The target is 6-carboxy-5,6,7,8-tetrahydropterin synthase, an enzyme of the bacterial pathway to queuosine and related modified bases; the chain shown may be only one domain of it. The binder is a nanobody of 116 residues. Both chains are numbered sequentially as shown.

Target sequence: MYQLAICRDFIAQHYLVGGDWGAENQRHSHHYRVEIQIEHDRLDSHGYLIDIVDLENALSAVIERFKDVTLNDLSEFDGLNPSLEHFARIIHEGLQSRLDFGEQKLIVKLWENERDWAGYRE

Starting nanobody sequence: EVQLQASGGGLVQAGGSLRLSCAASRSLLDYLAQGWYRQAPGKQRELVASIKLNGKANYPDSVKGRFAISRDNAENTVYLQMNSLKPEDTAVYYCNTLGYSGKEFWGQGTQVTVSS

Modelled complex:
Amino acid sequence: MYQLAICRDFIAQHYLVGGDWGAENQRHSHHYRVEIQIEHDRLDSHGYLIDIVDLENALSAVIERFKDVTLNDLSEFDGLNPSLEHFARIIHEGLQSRLDFGEQKLIVKLWENERDWAGYRE
Amino acid sequence: EVQLQASGGGLVQAGGSLRLSCAASRSLLDYLAQGWYRQAPGKQRELVASIKLNGKANYPDSVKGRFAISRDNAENTVYLQMNSLKPEDTAVYYCNTLGYSGKEFWGQGTQVTVSS
């Protein structure tokens, strides 16, 4: 299997609802890091998994939607706690809407701090 | 809350075609999927087409090959192209969008009537 990964950092705010989460019930910031991994068992005619420029442009477009906002205010999070797990899925689907991965496997990993992450893949 | 507006219904002869439109008040890219449903008098609402964020479409056998769903992301609009229409396709047609929470947002229906 061939693998490719790219990373981006961004800041966004959120708060949790539907319980007593203490400080998490108040709007606060996280420094997110998103890692996009592509896997496949063959390369294209130029020796690549996917054009990394296209992947980087797609990721930048997804991040532009989410950076510097309160996630709870976005339509993607209507009725949804903006947990790391949900956000990883939303990023995954946002990439799928912008780029054709064909048979290549797309894997999203999202950190909300230096240690803790959640991921999404099909 | 996203609002959906379906249009393009009408009266058409059997064998004819219609194109339905569903305009959204927000970007359809904010949601997981869009779908078209229909309900004939005395029957339950049934799915006739769905399209995922990645553009993959799904159809029940009753309309497969005759109906095509598409999405224009720039115009926030979902379409249903209906070809080779039959009298049994007569129904009120509804569009929806599916949120990440599992919540469904529905438009008002548009009547399609297929005469013999």

The site combines a helical face with neighboring loops. The helical residues are target Arg65, His86, Arg89, Ile90, Glu93, Gly94, Gln96, Ser97 and Arg98; the loops contribute target Ser75, Glu76, Asp78, Leu80, Leu99 and Asp100. It is therefore a largely polar surface, with both charges present and a few greasy patches such as Ile90 and Leu80.

All structures here are models, and every effect on binding is a prediction scored from those modelled interfaces, not a measurement.

In the starting design, CDR1 supplies Arg26, which hydrogen-bonds to target Ser75, and Asp30, which forms a salt bridge with target Arg65 and a hydrogen bond to target Ser75 but lies near the like-charged target Glu76. Leu32 rests against target Arg89. From CDR2, Leu53 contacts target Glu93 and Ser97. From CDR3, Tyr100 covers target Glu76, Ile90 and Glu93, while Ser101 touches target Gly79. Each variant below is built on the working design, meaning the best one so far, and is compared with it.

Variant 1: positions 30 and 58

The edits are Asp30 to Trp in CDR1 and Asn58 to Glu in CDR2. Computed binding goes up, and both edits enter the working design. Asp30 gives up its salt bridge with target Arg65 and its hydrogen bond to target Ser75; Trp30 instead lies against target Arg65, Ser75 and Glu76. Position 58 has no steady target contact before or after. A plausible reason is that the broad, neutral ring covers this patch without setting a negative charge beside target Glu76.

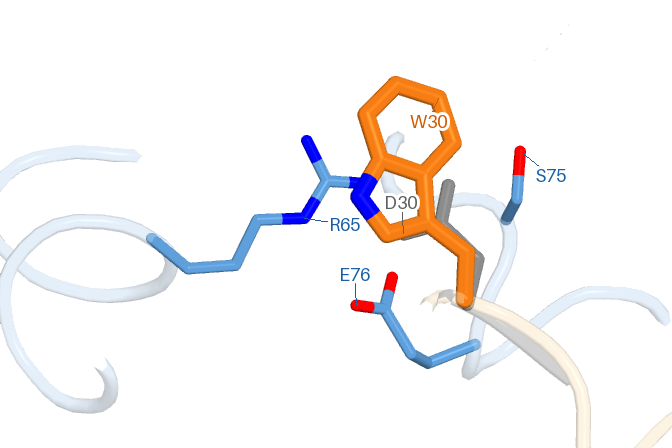
Asp30 to Trp near target Arg65, Ser75 and Glu76, with the old side chain gray, the new one orange and the target's residues blue. Only one of the repeated predictions is pictured each time, with dashes for its possible hydrogen bonds; a bond that most other predictions lack is treated as absent in the text.

Variant 2: positions 30, 54 and 101

The edits are Trp30 to Asp, Asn54 to Arg and Ser101 to Gly. This variant is expected to be a much weaker binder, and the working design stands. Trp30 had covered target Arg65, Ser75 and Glu76; Asn54 in CDR2 had touched target Gln96; Ser101 had hydrogen-bonded to the backbone of target Asp78 and contacted target Gly79 and Leu80. The model finds no placement it trusts for the variant, so its new contacts cannot be read. Glycine has no side chain to replace serine's contacts, which may contribute, but the three edits cannot be separated.

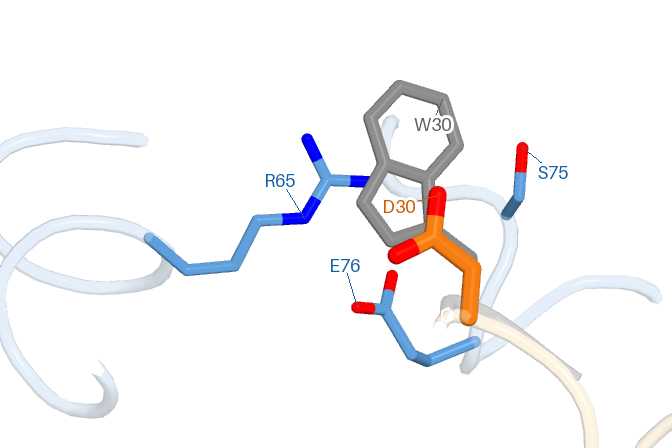
Trp30 to Asp, with the variant laid onto the earlier design's pose, near target Arg65, Ser75 and Glu76.

Variant 3: positions 32, 100 and 101

The edits are Leu32 to Ala, Tyr100 to Phe and Ser101 to Pro. The calculation strongly disfavors the combination, which is set aside. Beforehand, Leu32 lies on target Arg89 and Glu93, Tyr100 on target Glu76, Ile90 and Glu93, and Ser101 keeps its hydrogen bond to the backbone of target Asp78. No reliable interface is modelled afterward. Alanine is smaller than leucine and proline cannot replace serine's side-chain hydrogen bond; either loss could matter, and neither is isolated.

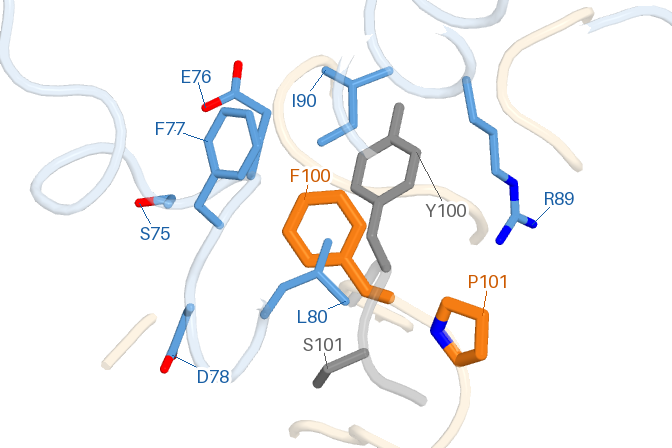
Tyr100 to Phe and Ser101 to Pro, with the variant laid onto the earlier design's pose, near target Ser75, Glu76, Phe77, Asp78, Leu80, Arg89 and Ile90.

Variant 4: positions 29 and 101

The edits are Leu29 to Ser in CDR1 and Ser101 to Tyr in CDR3. The variant is more likely to bind, by the model, and both edits are carried forward. Position 29 stays marginal, grazing target Ser97 as leucine and target Arg98 as serine. Position 101 changes much more: Ser101 loses its bond to the backbone of target Asp78, while Tyr101 covers target Leu80, His86, Arg89 and Ile90, hydrogen-bonds to target His86, and makes a backbone hydrogen bond to target Glu93.

The whole pose shifts too. Leu32 gains contact with target Ser97 and a backbone hydrogen bond to it, and Lys52 now bonds to the backbone of target Gln96. Trp30 keeps target Arg65 but leaves target Ser75 and Glu76. The larger aromatic side chain probably helps by filling more of the site, though the gain belongs to the pair of edits.

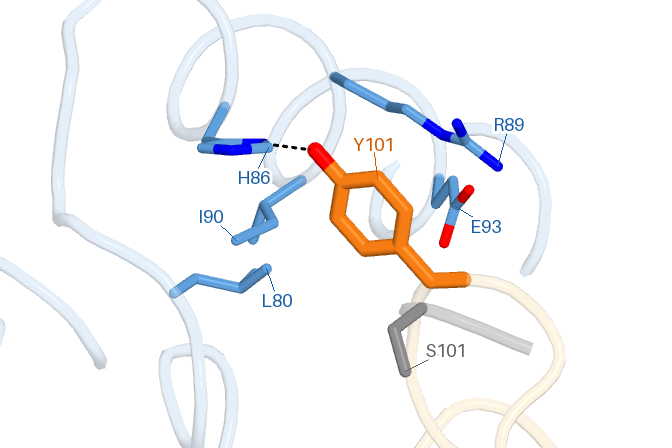
Ser101 to Tyr, with the old binder laid onto the new pose, near target Leu80, His86, Arg89, Ile90 and Glu93.

Variant 5: positions 30, 32 and 53

The edits are Trp30 to Gln, Leu32 to Arg and Leu53 to Thr. Computed binding goes down sharply, leaving the working design unchanged. Trp30 covers target Arg65, and Leu32 sits on target Glu93 and Ser97. Leu53 rests on target Ser97 and Arg98, with backbone hydrogen bonds to target Ser97. The variant yields no dependable pose. All three edits replace a hydrophobic side chain with a polar one, and that shared loss of greasy surface may explain the drop.

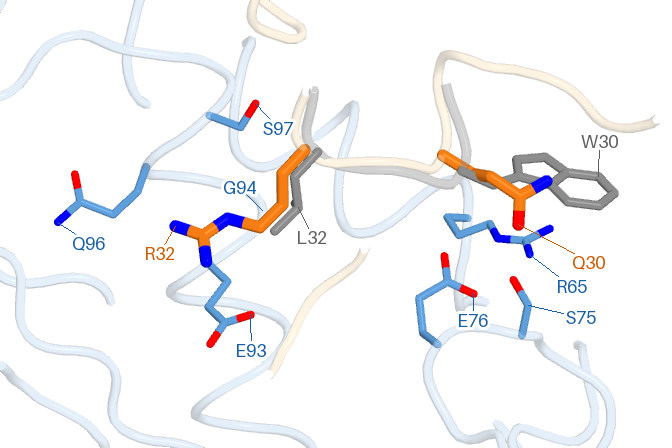
Trp30 to Gln and Leu32 to Arg, with the variant laid onto the earlier design's pose, near target Arg65, Ser75, Glu76, Glu93, Gly94, Gln96 and Ser97.

Variant 6: positions 31 and 52

The edits are Tyr31 to Asn in CDR1 and Lys52 to Gly in CDR2. By the model, this variant is far less likely to bind, and neither edit is kept. Tyr31 only grazes target Ser75. Lys52 does more, hydrogen-bonding through its side chain to the backbone of target Gln96 and lying against target Ser97. With no trustworthy pose to inspect, the likelier culprit is glycine, which cannot make that side-chain bond, but the pair was not split.

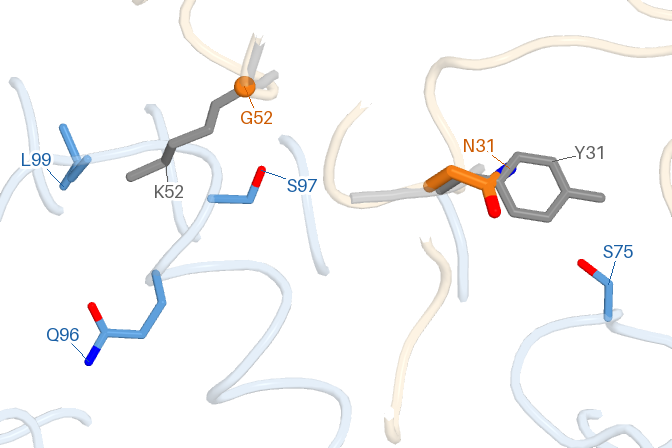
Lys52 to Gly and Tyr31 to Asn, with the variant laid onto the earlier design's pose, near target Ser75, Gln96, Ser97 and Leu99.

Variant 7: positions 32, 53 and 56

The edits are Leu32 to Asp, Leu53 to Arg and Lys56 to Arg. The combination is heavily disfavored by the calculation, and the working design stays as it is. Leu32 had touched target Glu93, Leu53 target Arg98, and Lys56 had formed a salt bridge with target Asp100. The variant's interface is too uncertain to read. Asp32 would bring a negative charge toward target Glu93, and Arg53 a positive one toward target Arg98, so repulsion is a reasonable suspicion. Lys56 to Arg keeps the charge and looks milder on paper.

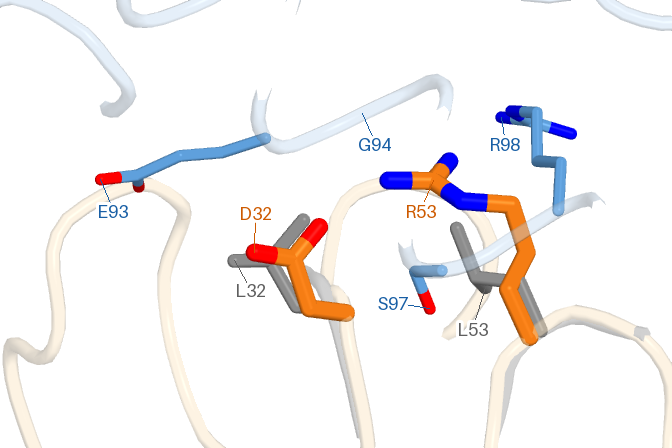
Leu53 to Arg and Leu32 to Asp, with the variant laid onto the earlier design's pose, near target Glu93, Gly94, Ser97 and Arg98.

Variant 8: positions 53 and 103

The edits are Leu53 to Met in CDR2 and Lys103 to Leu in CDR3. The variant is expected to be a weaker binder, by a clear margin, and is not adopted. Here the pose can be read. Met53 still contacts target Ser97 but loses target Arg98 and the backbone hydrogen bonds to target Ser97. Leu32 also loses its backbone bond to that residue. Lys103 had merely grazed target Asp78, and Leu103 has no steady contact. The lost backbone bonds probably account for much of the decline; why methionine disturbs them is not evident from the contacts.

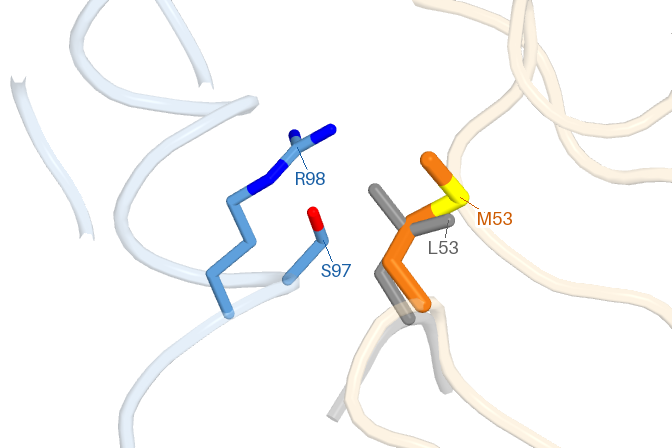
Leu53 to Met near target Ser97 and Arg98.

Variant 9: positions 26, 56 and 103

The edits are Arg26 to Glu in CDR1, Lys56 to His in CDR2 and Lys103 to Arg in CDR3. Computed binding goes up, and all three edits join the working design. None of the new side chains makes a strong contact: Glu26 grazes target Ser75, His56 grazes target Asp100, and Arg103 grazes target Ser75 and Asp78.

The larger changes are nearby. Lys56 gives up its salt bridge with target Asp100, but Lys52 takes one up and also bonds to the backbone of target Leu99, while Asn54 gains a hydrogen bond to target Asp100. Binder Glu1 no longer sits near the like-charged target Asp78. The gain may come from this rearrangement, since the edited residues themselves contribute little.

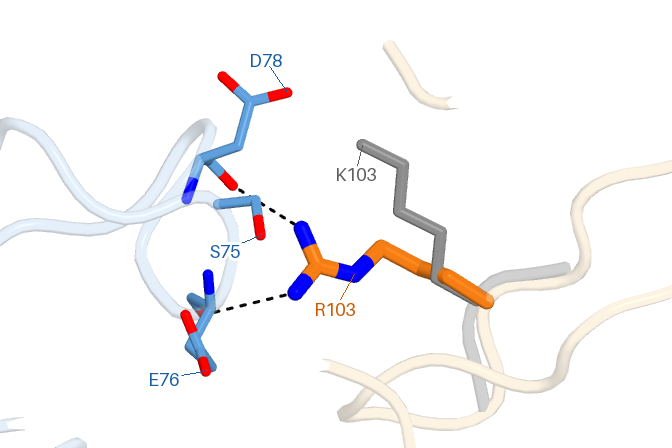
Lys103 to Arg near target Ser75, Glu76 and Asp78.

Variant 10: positions 52 and 100

The edits are Lys52 to Glu and Tyr100 to Arg. This variant is predicted to bind far less well, so the working design is retained. Lys52 pairs with target Asp100 and bonds to the backbone of target Gln96 and Leu99. Tyr100 covers target Glu76, Ile90, Glu93 and Gly94. The model offers no firm pose afterward. Glu52 would put a negative charge where a positive one had met target Asp100, a likely penalty, though Arg100 may share the blame.

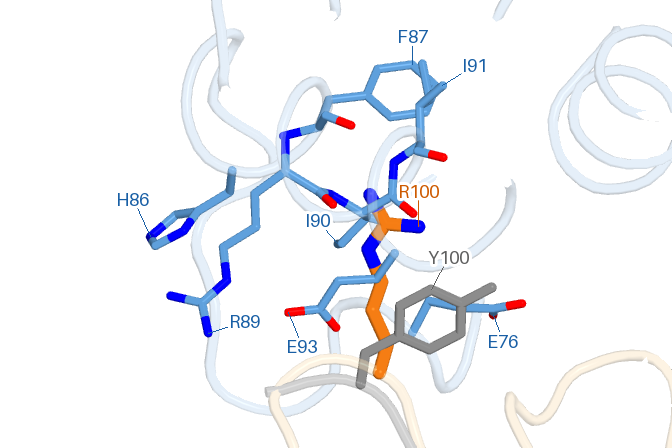
Tyr100 to Arg, with the variant laid onto the earlier design's pose, near target Glu76, His86, Phe87, Arg89, Ile90, Ile91 and Glu93.

Variant 11: positions 54 and 103

The edits are Asn54 to Arg and Arg103 to Val. Computed binding goes down by a large amount, and both edits are dropped. Asn54 lies on target Arg98, hydrogen-bonds to target Asp100 and shares a backbone-to-backbone hydrogen bond with target Ser97. Arg103 only grazes target Ser75 and Asp78. No pose is secure enough to show what replaces these contacts. Arg54 could meet target Asp100 favorably, but its charge is the same as that of target Arg98, which may be the greater problem.

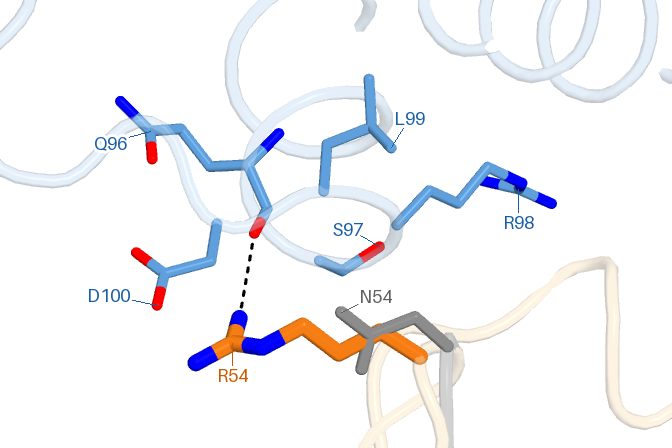
Asn54 to Arg near target Gln96, Ser97, Arg98, Leu99 and Asp100.

Variant 12: positions 30, 32 and 53

The edits are Trp30 to Val, Leu32 to Ile and Leu53 to Arg. By the model, the variant is much less likely to bind, and the working design persists. This interface can be read, and it is not empty. Val30 only grazes target Arg65 and Glu76, where Trp30 had lain firmly on target Arg65. Ile32 keeps target Ser97 but loses target Glu93 and the backbone bond. Arg53 retains contact with target Ser97 and Arg98, yet its charge now sits close to that of target Arg98. Asn54 trades its bond to target Asp100 for one to the backbone of target Arg98. Like-charge repulsion at position 53 is a probable contributor, alongside the thinner CDR1 contacts.

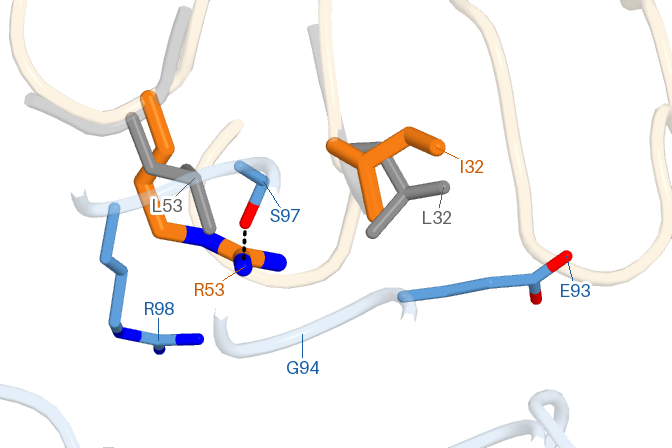
Leu53 to Arg and Leu32 to Ile near target Glu93, Gly94, Ser97 and Arg98.

Variant 13: positions 53 and 101

The edits are Leu53 to Phe and Tyr101 to Trp. The calculation strongly disfavors this pair, and neither edit is retained. Much of the packing survives: Phe53 still touches target Ser97 and Arg98, and Trp101 still covers target Leu80, His86, Arg89 and Ile90. Trp101 swaps the bond to target His86 for one to the backbone of target Glu76, and Arg103 gains one to the backbone of target Ser75.

What disappears is polar: the backbone bonds of Leu53 and Leu32 to target Ser97, and Lys52's salt bridge with target Asp100 and bond to the backbone of target Leu99. Bulk appears not to compensate for these losses, though which edit causes them is unresolved.

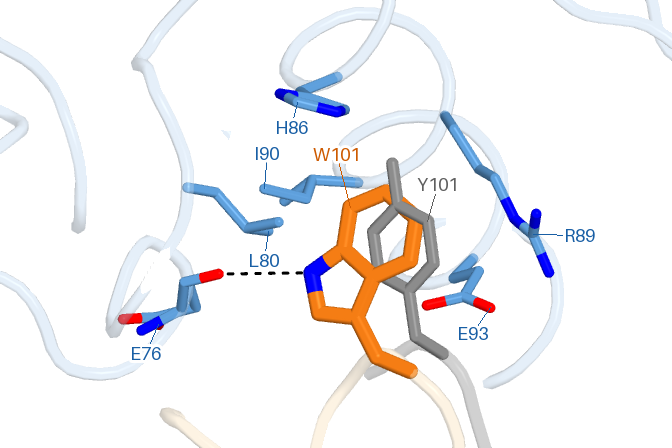
Tyr101 to Trp near target Glu76, Leu80, His86, Arg89, Ile90 and Glu93.

Variant 14: positions 52 and 100

The edits are Lys52 to Ala and Tyr100 to Phe. The variant is expected to be a far weaker binder, and the working design is unaltered. Ala52 cannot supply the salt bridge to target Asp100 or the side-chain bonds to the backbone of target Gln96 and Leu99, which is the simplest explanation. Phe100 keeps the aromatic ring and loses only the hydroxyl, for which no hydrogen bond to the target is seen. The new pose is unreliable, so its share remains open.

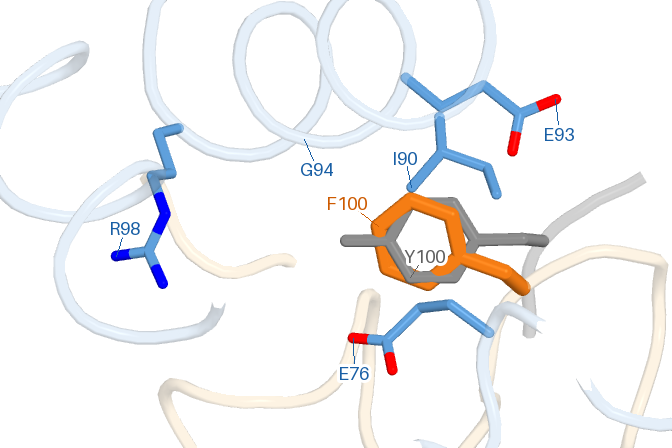
Tyr100 to Phe near target Glu76, Ile90, Glu93, Gly94 and Arg98.

Variant 15: positions 32 and 100

The edits are Leu32 to Thr and Tyr100 to Leu. Computed binding falls steeply, and the variant goes no further. Leu32 had lain on target Glu93 and Ser97, and Tyr100 on target Glu76, Ile90, Glu93 and Gly94. The modelled interface is not credible enough to compare. Thr32 is smaller and more polar, and Leu100 lacks an aromatic ring, so both contact areas probably shrink.

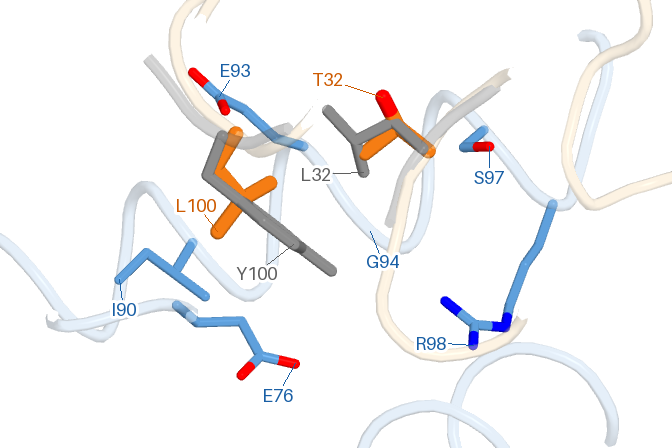
Tyr100 to Leu and Leu32 to Thr, with the variant laid onto the earlier design's pose, near target Glu76, Ile90, Glu93, Gly94, Ser97 and Arg98.

Variant 16: positions 30, 52 and 101

The edits are Trp30 to Gln, Lys52 to Asn and Tyr101 to Gln. The variant is heavily disfavored by the calculation, and the working design holds. Two aromatic residues go at once, Trp30 from target Arg65 and Tyr101 from target Leu80, His86, Arg89 and Ile90. Asn52 is neutral and cannot form Lys52's salt bridge with target Asp100. No settled pose emerges. The combined loss of aromatic surface and charge likely matters, in proportions that cannot be assigned.

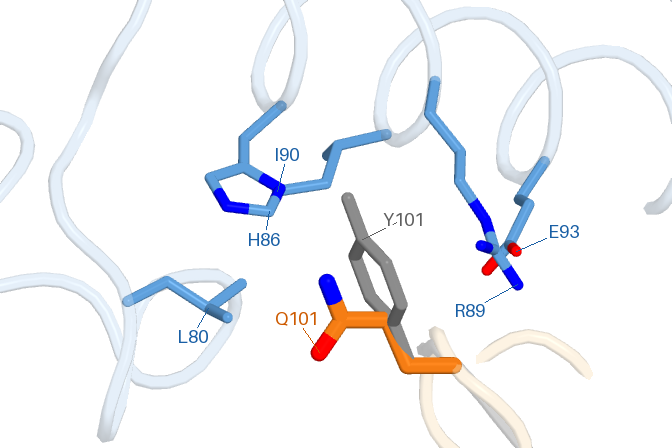
Tyr101 to Gln, with the variant laid onto the earlier design's pose, near target Leu80, His86, Arg89, Ile90 and Glu93.

Variant 17: positions 29, 53 and 56

The edits are Ser29 to Trp, Leu53 to Asn and His56 to Lys. This variant is much less likely to bind, by the model, and its edits are left out. Trp29 actually gains, lying on target Arg98 with a backbone hydrogen bond to it, where Ser29 had only grazed it. Asn53 still touches target Ser97 and Arg98 but lacks the backbone bonds to target Ser97. Lys56 finds no steady contact. Leu32 loses its backbone bond, and Lys52 loses target Asp100 and the backbone of target Leu99. The new contact at position 29 seemingly does not repay those losses.

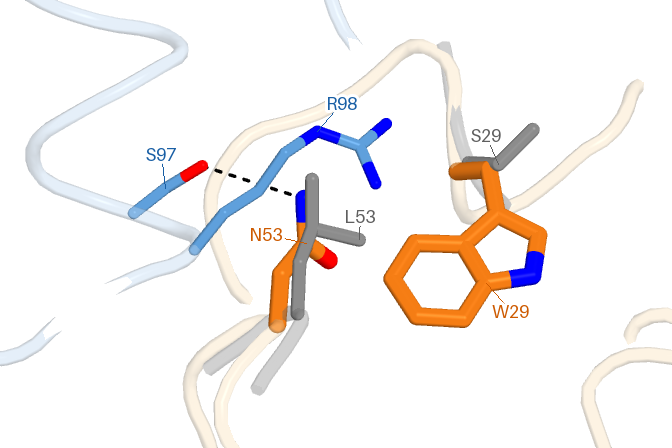
Leu53 to Asn and Ser29 to Trp near target Ser97 and Arg98.

Variant 18: positions 29, 53 and 100

The edits are Ser29 to Leu, Leu53 to Phe and Tyr100 to Phe. Computed binding goes down greatly, and the working design remains in place. Ser29 had barely met target Arg98, whereas Leu53 and Tyr100 both make broad contacts, the former with backbone bonds to target Ser97. The model settles on no convincing pose. All three replacements are hydrophobic, so greasiness alone evidently does not preserve the predicted interface; the contacts give no finer explanation.

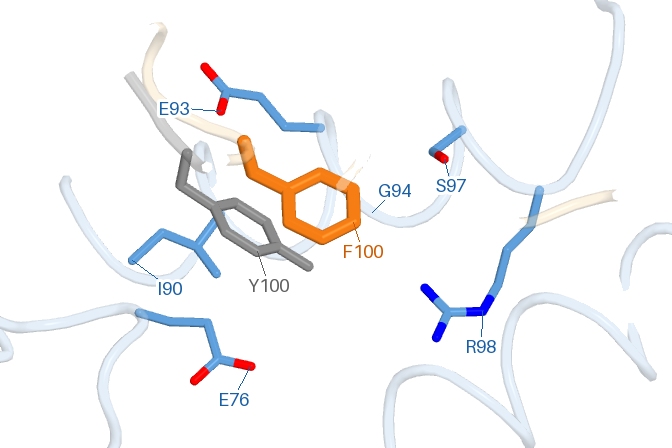
Tyr100 to Phe, with the variant laid onto the earlier design's pose, near target Glu76, Ile90, Glu93, Gly94, Ser97 and Arg98.

Variant 19: positions 32, 52 and 100

The edits are Leu32 to Ala, Lys52 to Leu and Tyr100 to Trp. The variant is expected to be a far weaker binder, and nothing is carried over. Leu52 has no charge to pair with target Asp100 and no polar group for the backbone of target Gln96 and Leu99, while Ala32 offers less surface to target Glu93 and Ser97. Those losses are the likeliest reasons. Trp100 remains aromatic, but without a dependable pose its own effect is unknown.

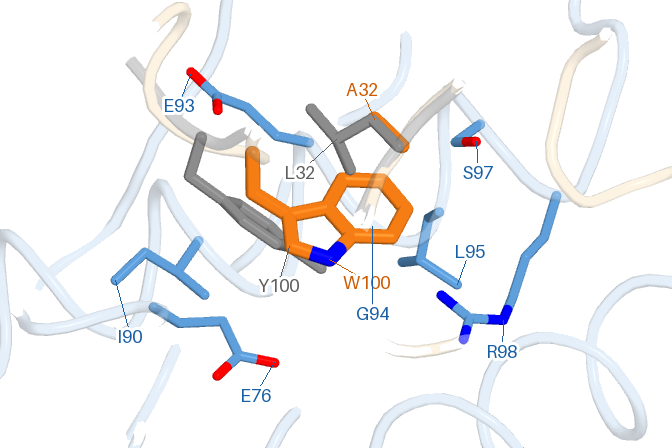
Tyr100 to Trp and Leu32 to Ala, with the variant laid onto the earlier design's pose, near target Glu76, Ile90, Glu93, Gly94, Leu95, Ser97 and Arg98.

The best design

The best design overall is the one reached with variant 9. Relative to the start it carries Arg26 to Glu, Leu29 to Ser, Asp30 to Trp, Lys56 to His, Asn58 to Glu, Ser101 to Tyr and Lys103 to Arg. Its computed binding is far better than that of the starting design, and its modelled interface is confident.

Final nanobody sequence: EVQLQASGGGLVQAGGSLRLSCAASESLSWYLAQGWYRQAPGKQRELVASIKLNGHAEYPDSVKGRFAISRDNAENTVYLQMNSLKPEDTAVYYCNTLGYYGREFWGQGTQVTVSS

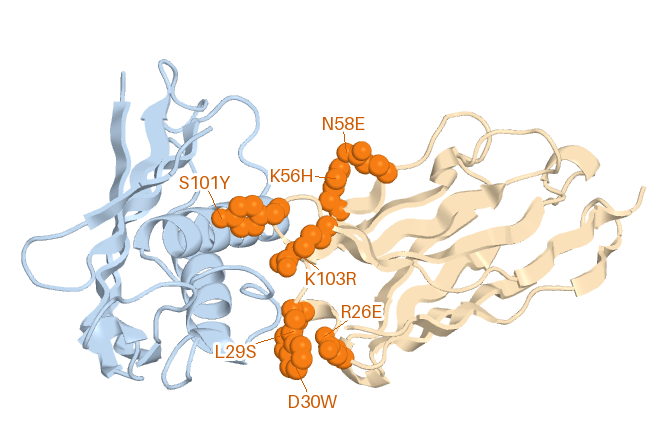
The whole final complex, with the target pale blue, the binder pale orange and the side chains that differ from the start shown as orange spheres.

What this target wants from a binder

Every variant combines edits, so these lessons describe what the predictions favor, not the proven effect of any single residue.

In CDR3, the predictions favor tyrosine at 100 and 101. Tyr100 covers target Glu76, Ile90, Glu93 and Gly94; variants with Phe, Trp, Leu or Arg there all fall far behind. Tyr101 pairs aromatic contact with a hydrogen bond to target His86, and variants with Trp or Gln do much worse.

In CDR2, a long, positively charged side chain suits position 52, where lysine reaches target Asp100 and the backbone of target Gln96 and Leu99. Leucine is favored at 53, beside target Ser97 and Arg98: methionine accompanies the smallest decline, while Phe, Asn, Thr and Arg accompany large ones. Asn54 serves better than arginine in the combinations tried.

In CDR1, a broad aromatic at 30 suits target Arg65, and leucine at 32 suits target Glu93 and Ser97. Positions 26, 29, 56, 58 and 103 make little direct contact and seem more tolerant, though not free of indirect effects.

The main things to avoid are a negative charge near target Glu76, Glu93 or Asp100, a positive charge crowding target Arg98, and added bulk that costs the backbone hydrogen bonds to target Ser97.